A nanobody against a Leptospiraceae CheC domain protein

A lone phenylalanine was the only aromatic residue in this site on the CheC domain protein from Leptospiraceae, a mostly helical surface mixing hydrophobic, polar and acidic side chains.

Target sequence: MKAEYVNPFLQAASLVFNQLLQVDLIRGKTVVKNSLAPGQEIAIYIDVTGPVNGRVIYSMTSDGARKIFEKLGGTPESFDQEYRDVLGEIANMITGNALNIFLSRNEFLDVSVPVVVDTRTTPFPAKNDTTLGLNMYSPLGMIDINISLREAA

Starting nanobody: QVQLVESGGGLVQAGGSLRLSCAASGRTFSFLSFGWFRQAPGKEREFVAAIRGGDGSTYYADSVKGRFTISRDNAKNTVYLQMNSLKPEDTAVYYCAAVLGLKPVLSVEDAFYWGQGTQVTVSS

A model of the two together, with the target as the first chain:
Amino acid sequence: MKAEYVNPFLQAASLVFNQLLQVDLIRGKTVVKNSLAPGQEIAIYIDVTGPVNGRVIYSMTSDGARKIFEKLGGTPESFDQEYRDVLGEIANMITGNALNIFLSRNEFLDVSVPVVVDTRTTPFPAKNDTTLGLNMYSPLGMIDINISLREAA
Amino acid sequence: QVQLVESGGGLVQAGGSLRLSCAASGRTFSFLSFGWFRQAPGKEREFVAAIRGGDGSTYYADSVKGRFTISRDNAKNTVYLQMNSLKPEDTAVYYCAAVLGLKPVLSVEDAFYWGQGTQVTVSS
Repeated sequence: MKAEYVNPFLQAASLVFNQLLQVDLIRGKTVVKNSLAPGQEIAIYIDVTGPVNGRVIYSMTSDGARKIFEKLGGTPESFDQEYRDVLGEIANMITGNALNIFLSRNEFLDVSVPVVVDTRTTPFPAKNDTTLGLNMYSPLGMIDINISLREAA
Repeated sequence: QVQLVESGGGLVQAGGSLRLSCAASGRTFSFLSFGWFRQAPGKEREFVAAIRGGDGSTYYADSVKGRFTISRDNAKNTVYLQMNSLKPEDTAVYYCAAVLGLKPVLSVEDAFYWGQGTQVTVSS
């Protein structure tokens, strides 16, 4: 796990929240740990394969998820039907922007369809992997990003 | 992930009509707001028309009002730009643009997704 992923993911998350949600993200703690798991109730994970392999997990509270959804113009009545696809696309935006540096090497990266898990009702498939954890704060709540990515041998 | 593909450009005489299409992929079509932009040689990309997600409200640049109509077909995940009464000054590459959410795409900075563009040439 390399510290060089800290700045790309911080910058990508900040860009997406600023341009899409018109809020600023403020950097919190950055930690290295041995557990790849979400820190909060609503989790979105994306698997990456190619010259870089692993998983990125985004998580937030259920209240944070609702605030993001409503900030984008969603209604409380449509939340349960729509939020997974919307949050999945936000995770796609962040991951795509963060990993752009690898595309400039004329390399192919494949990213999975985002998987959204409400950990209050569905167990999350945690892993024992070296993980970079990033916390970021906004008026819409905290987002934490847990990254376990390795360059292919 | 959302990808946009434009089609329908071509050569047309002044006074003629064209319809541009923008096919959008992904699962969020109804939660996307769309715009059409154009770029003539040597000029900056400029706003043409927008249609917001949700209620489908439409917005137009003054230079195209009454001649161009933006619409969307949620069943086909497609946005259209109907261009009538075309003038030589409408000659440009036309780009489809989108953003997640229900705020309209009125400037280049509002968009996160861009198509590759389709050429429209209006001969005098």

All structures and outcomes here were computed, and none was measured at the bench. Each design was built on, and compared with, the best one so far, called the reference. The starting nanobody met the target through its CDR1 and CDR3 loops.

Design 1. F31R replaced a CDR1 ring that lay against target Phe69, Leu72, Gly74 and Val86. What it did to predicted binding was reduce it sharply. No reliable pose emerged, perhaps because a charged side chain suited this largely hydrophobic patch poorly.

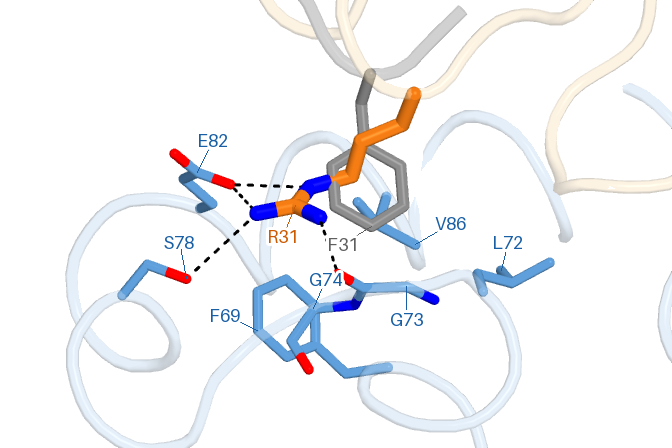
F31R near target Phe69, Leu72 and Val86, with the old side chain gray, the new one orange and target residues blue. These views use one predicted model apiece and draw its polar contacts as dashes; only those that persist from model to model count as bonds in the text.

Design 2. F31V put a small branched side chain in place of the same ring, beside target Phe69 and Val86. With it, the modelled target was engaged far worse than by the reference. The binder could not be placed with confidence, suggesting that hydrophobicity without the ring's reach was insufficient.

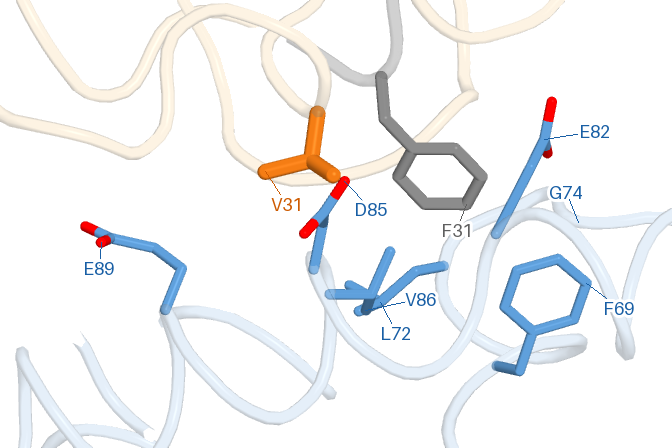
F31V with target Phe69, Leu72 and Val86.

Design 3. T28I changed a CDR1 threonine that rested on target Asp85. In a word, the prediction was better. Ile28 kept that contact and added target Val86 and Glu89, probably burying more nonpolar surface along the helix. Other contacts shifted too: binder Phe31 reached target Glu82, and binder Leu102 traded its backbone hydrogen bond with target Leu72 for packing. T28I was carried forward.

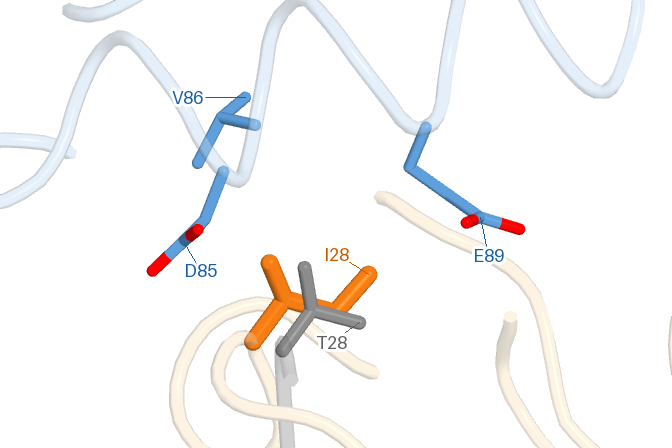
T28I with target Asp85, Val86 and Glu89.

Design 4. L100M altered a CDR3 leucine touching target Leu20 and Leu72. Predicted affinity turned out essentially unchanged. Methionine held both contacts and added target Glu89, so either hydrophobic chain seemed adequate. Leu100 stayed.

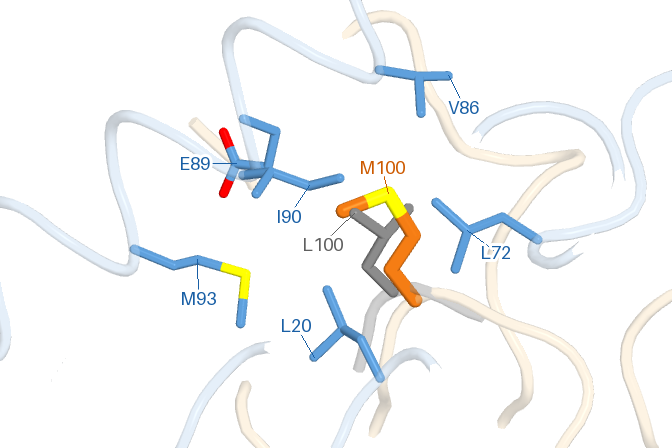
L100M with target Leu20, Leu72 and Glu89.

Design 5. S30I+F112L changed a CDR1 serine that grazed target Glu82 and a CDR3 ring lying on target Gln19, Leu20 and Met93. Computed binding was far weaker than that of the reference. The nanobody adopted a different pose, with Ile30 against target Glu89 and Leu112 lacking a stable partner. Losing the ring may have mattered, but neither mutation was tested alone.

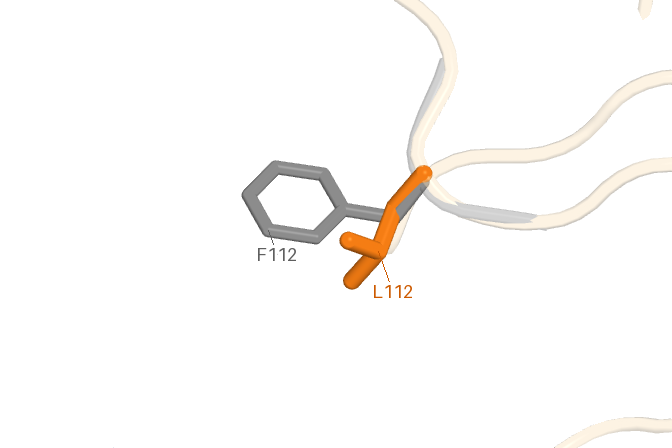
F112L, with the old binder laid onto the new pose and no target residue near enough to draw.

Design 6. F31Y added a hydroxyl to the ring that now touched target Phe69, Gly74, Glu82 and Val86. It did essentially nothing to predicted binding. Tyrosine kept most of the packing and hydrogen-bonded to target Glu82, a bond that may only have repaid the cost of shedding water. Phe31 remained.

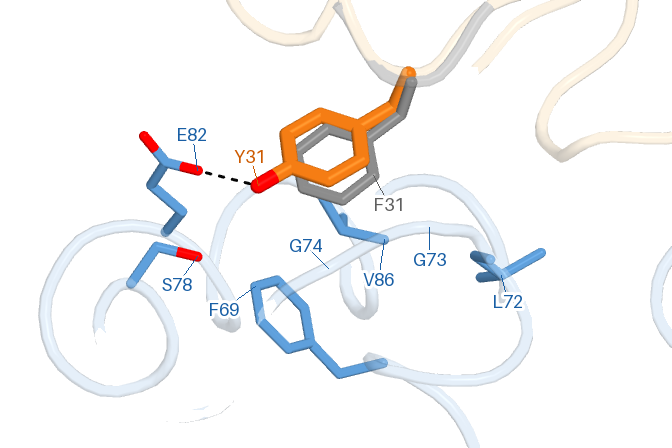
F31Y with target Phe69, Glu82 and Val86.

Design 7. G54R+V99I changed a CDR2 glycine with no lasting contact and a CDR3 valine that only brushed target Leu20. With both in place, the model engaged the target better than the reference did. Arg54 lay against target Gly73 and formed a salt bridge with Glu82, while Ile99 packed against target Gln19 and Leu20. Binder Tyr113 also regained target Met93. Charge pairing, extra packing or both could have helped, and the pair entered the reference.

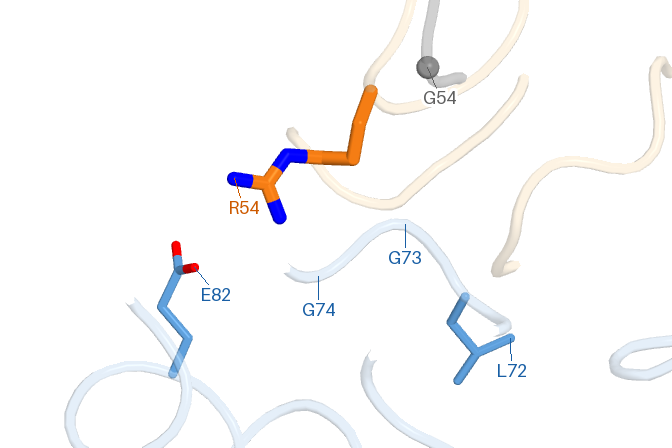
G54R with target Gly73 and Glu82.

Design 8. F31Y+L102Q changed the ring beside target Phe69 and Val86 and a CDR3 leucine resting on target Leu72 and Gly73. The computed effect, in a word, was neutral. Tyr31 hydrogen-bonded to target Glu82, and Gln102 to the backbone of target Leu72. Binder Arg54 exchanged its salt bridge for a hydrogen bond to the backbone of target Gly73, so gains and losses may have cancelled. Neither mutation was kept.

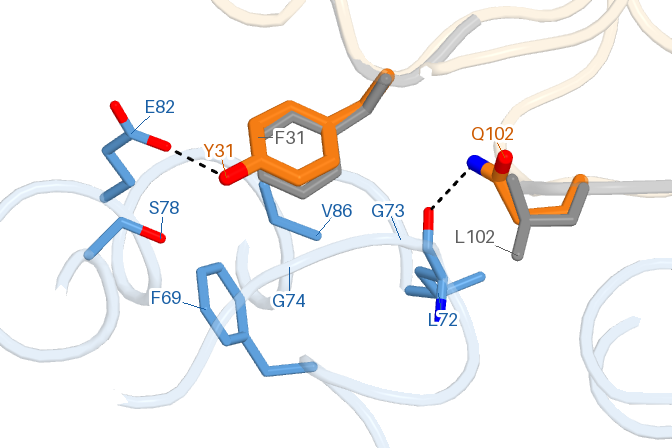
F31Y+L102Q with target Phe69, Leu72, Gly73 and Glu82.

Design 9. R54Y removed the arginine that touched target Gly73 and paired with Glu82. Predicted affinity came out much lower. Tyrosine found no steady partner, plausibly because a rigid, neutral ring offered neither the flexible reach nor the charge to meet the carboxylate.

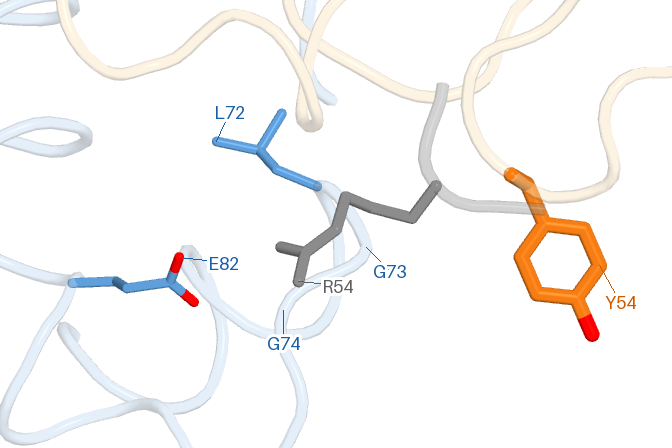
R54Y with target Gly73 and Glu82.

Design 10. R54K exchanged that same arginine, next to target Gly73 and Glu82, for lysine. Modelled binding was on par with that of the reference. Lysine preserved both the packing and the salt bridge, suggesting that either long, positive side chain would serve. Arg54 was retained.

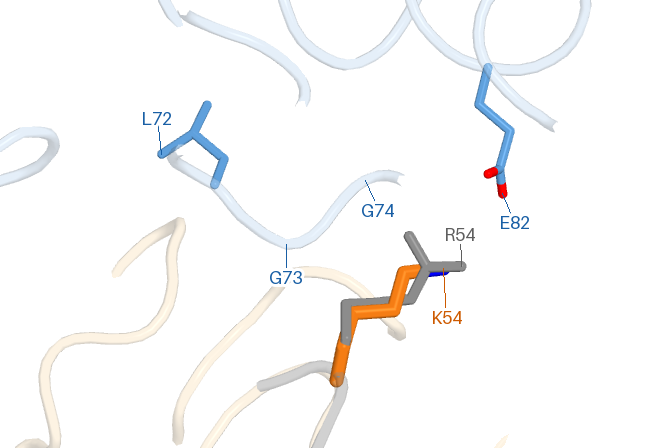
R54K with target Gly73 and Glu82.

Design 11. L102H replaced the leucine lying on target Leu72 and Gly73. Its effect was to reduce predicted binding. Histidine kept only the Gly73 contact, while binder Phe112 lost target Gln19 and binder Tyr113 lost target Met93. The imidazole probably fitted against the end of the target helix less well than leucine or flexible glutamine.

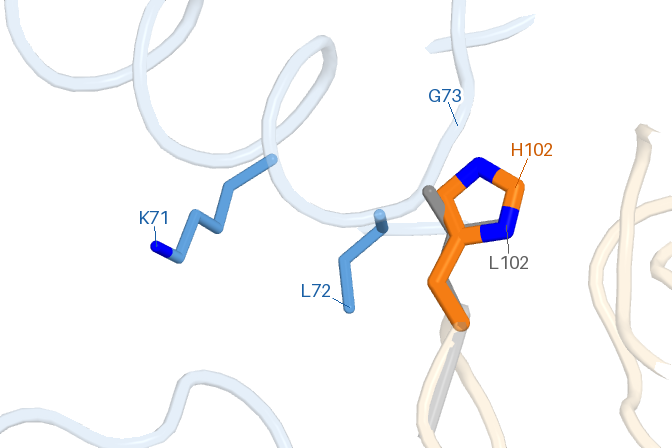
L102H with target Lys71, Leu72 and Gly73.

Design 12. F31R+F112T replaced two rings, the first on target Phe69, Gly74, Glu82 and Val86, the second on target Val16, Gln19 and Met93. With these mutations, predicted engagement was far worse than with the reference. There was no trustworthy pose to inspect. F31R had been damaging alone, so the share due to F112T was unknown.

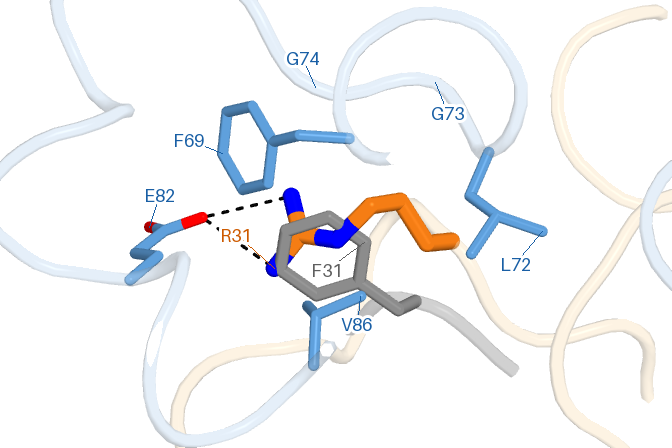
F31R with target Phe69, Glu82 and Val86.

Design 13. F31K substituted lysine for the ring against target Phe69 and Val86. In short, the prediction was much worse. The model settled on no dependable pose. As with arginine, nearby target Glu82 apparently could not compensate for putting a charge where a ring had packed.

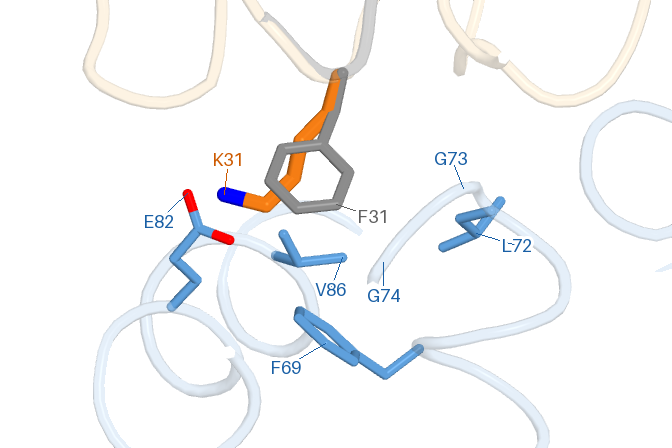
F31K laid onto the earlier design's pose, with target Phe69, Glu82 and Val86.

Design 14. F112Y added a hydroxyl to the CDR3 ring touching target Val16, Gln19 and Met93. Computed affinity turned out higher. Of those contacts Tyr112 kept only Met93, but it gained a hydrogen bond to target Asn97. That bond likely outweighed the lost packing, which included binder Tyr113 against target Met93. F112Y joined the reference.

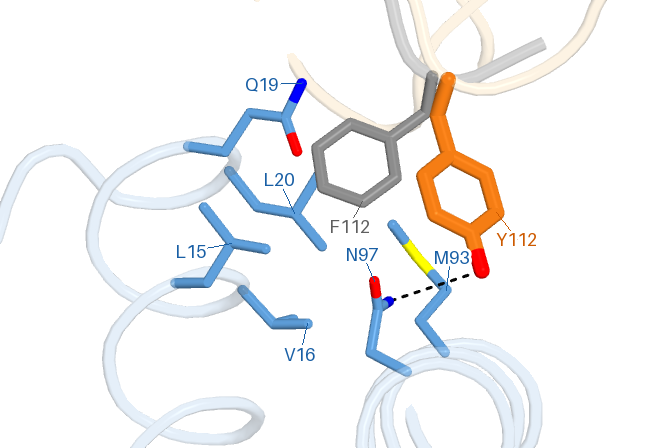
F112Y with target Val16, Gln19, Met93 and Asn97.

Design 15. F31L placed leucine where the ring met target Phe69, Gly74, Glu82 and Val86. Binding was predicted to be weaker than that of the reference. Leu31 touched only target Gly73, and binder Arg54 and Leu100 each lost a contact. Leucine seemed large enough to sustain a pose but unable to cover the patch as a flat ring did.

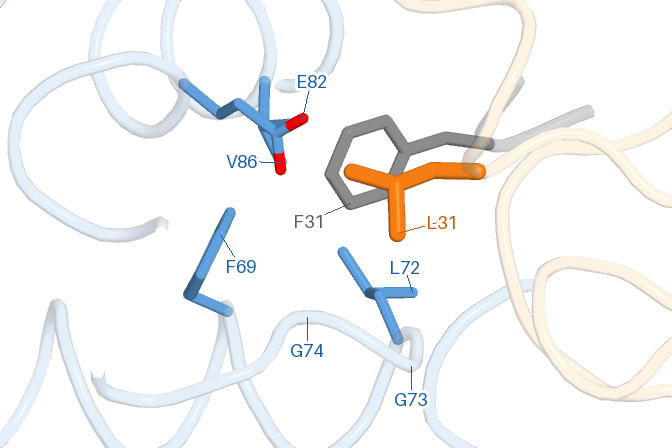
F31L with target Phe69, Gly73 and Val86.

Design 16. L102Q, now alone, replaced the leucine against target Leu72 and Gly73. It made essentially no difference to modelled binding. Glutamine kept both contacts and hydrogen-bonded to the backbone of target Leu72, suggesting that polarity was tolerated so long as the packing survived. Leu102 stayed.

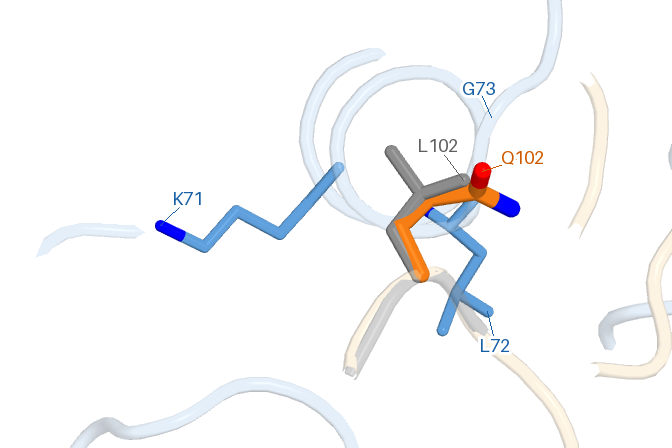
L102Q with target Lys71, Leu72 and Gly73.

Design 17. I99V+Y112K shortened the isoleucine on target Gln19 and Leu20 and replaced the tyrosine that met target Met93 and Asn97. With both in place, the target was predicted to be engaged far worse than by the reference. Neither new residue held a lasting contact. The loss of this side of the interface probably explained the drop, though the two effects could not be separated.

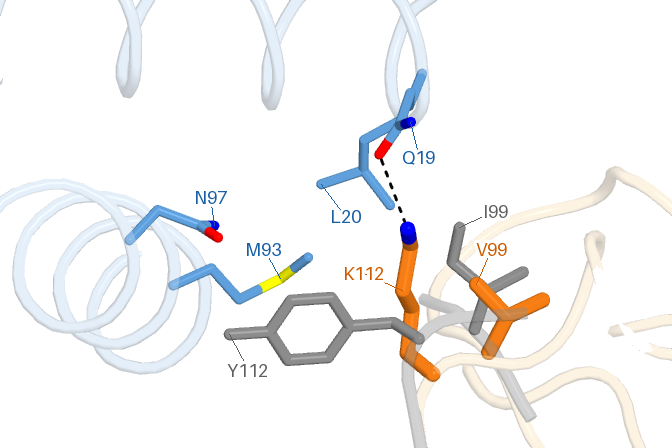
I99V+Y112K with target Gln19, Leu20, Met93 and Asn97.

Design 14 was the best overall, carrying T28I+G54R+V99I+F112Y. Its predicted binding was far better than that of the starting nanobody, and its interface was modelled with confidence.

Final sequence: QVQLVESGGGLVQAGGSLRLSCAASGRIFSFLSFGWFRQAPGKEREFVAAIRGRDGSTYYADSVKGRFTISRDNAKNTVYLQMNSLKPEDTAVYYCAAILGLKPVLSVEDAYYWGQGTQVTVSS

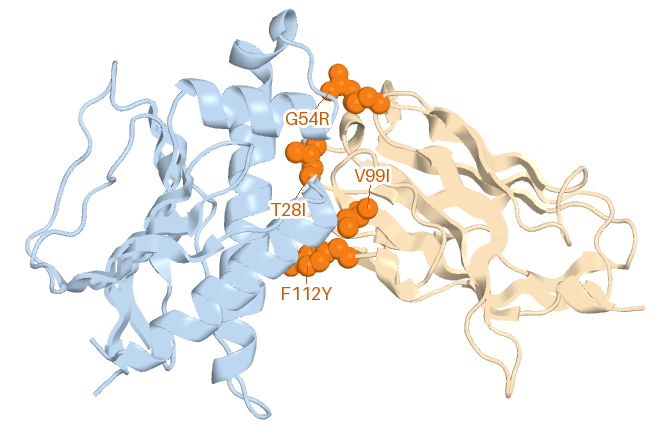
The whole final complex, with the target pale blue, the binder pale orange and side chains that differ from the start as orange spheres.

The predictions favored an aromatic ring, phenylalanine or tyrosine, at binder position 31 against target Phe69 and Val86. They preferred isoleucine at 28 along target Asp85, Val86 and Glu89, arginine or lysine at 54 near target Glu82, and tyrosine at 112 to reach target Met93 and Asn97. Isoleucine at 99 covered target Gln19 and Leu20, though its contribution was never isolated. Leucine or methionine served at 100, and leucine or glutamine at 102. Binder Arg27 and Tyr113 made polar contacts with target Asp85 and Glu89, respectively, but were never varied.

The predictions disfavored positive or aliphatic side chains at 31, tyrosine at 54 and histidine at 102. Every design lacking a ring at 112 also fared much worse, though always alongside another mutation. An added hydrogen bond was no guarantee of progress: it accompanied a predicted gain at 112, but none at 31 or 102.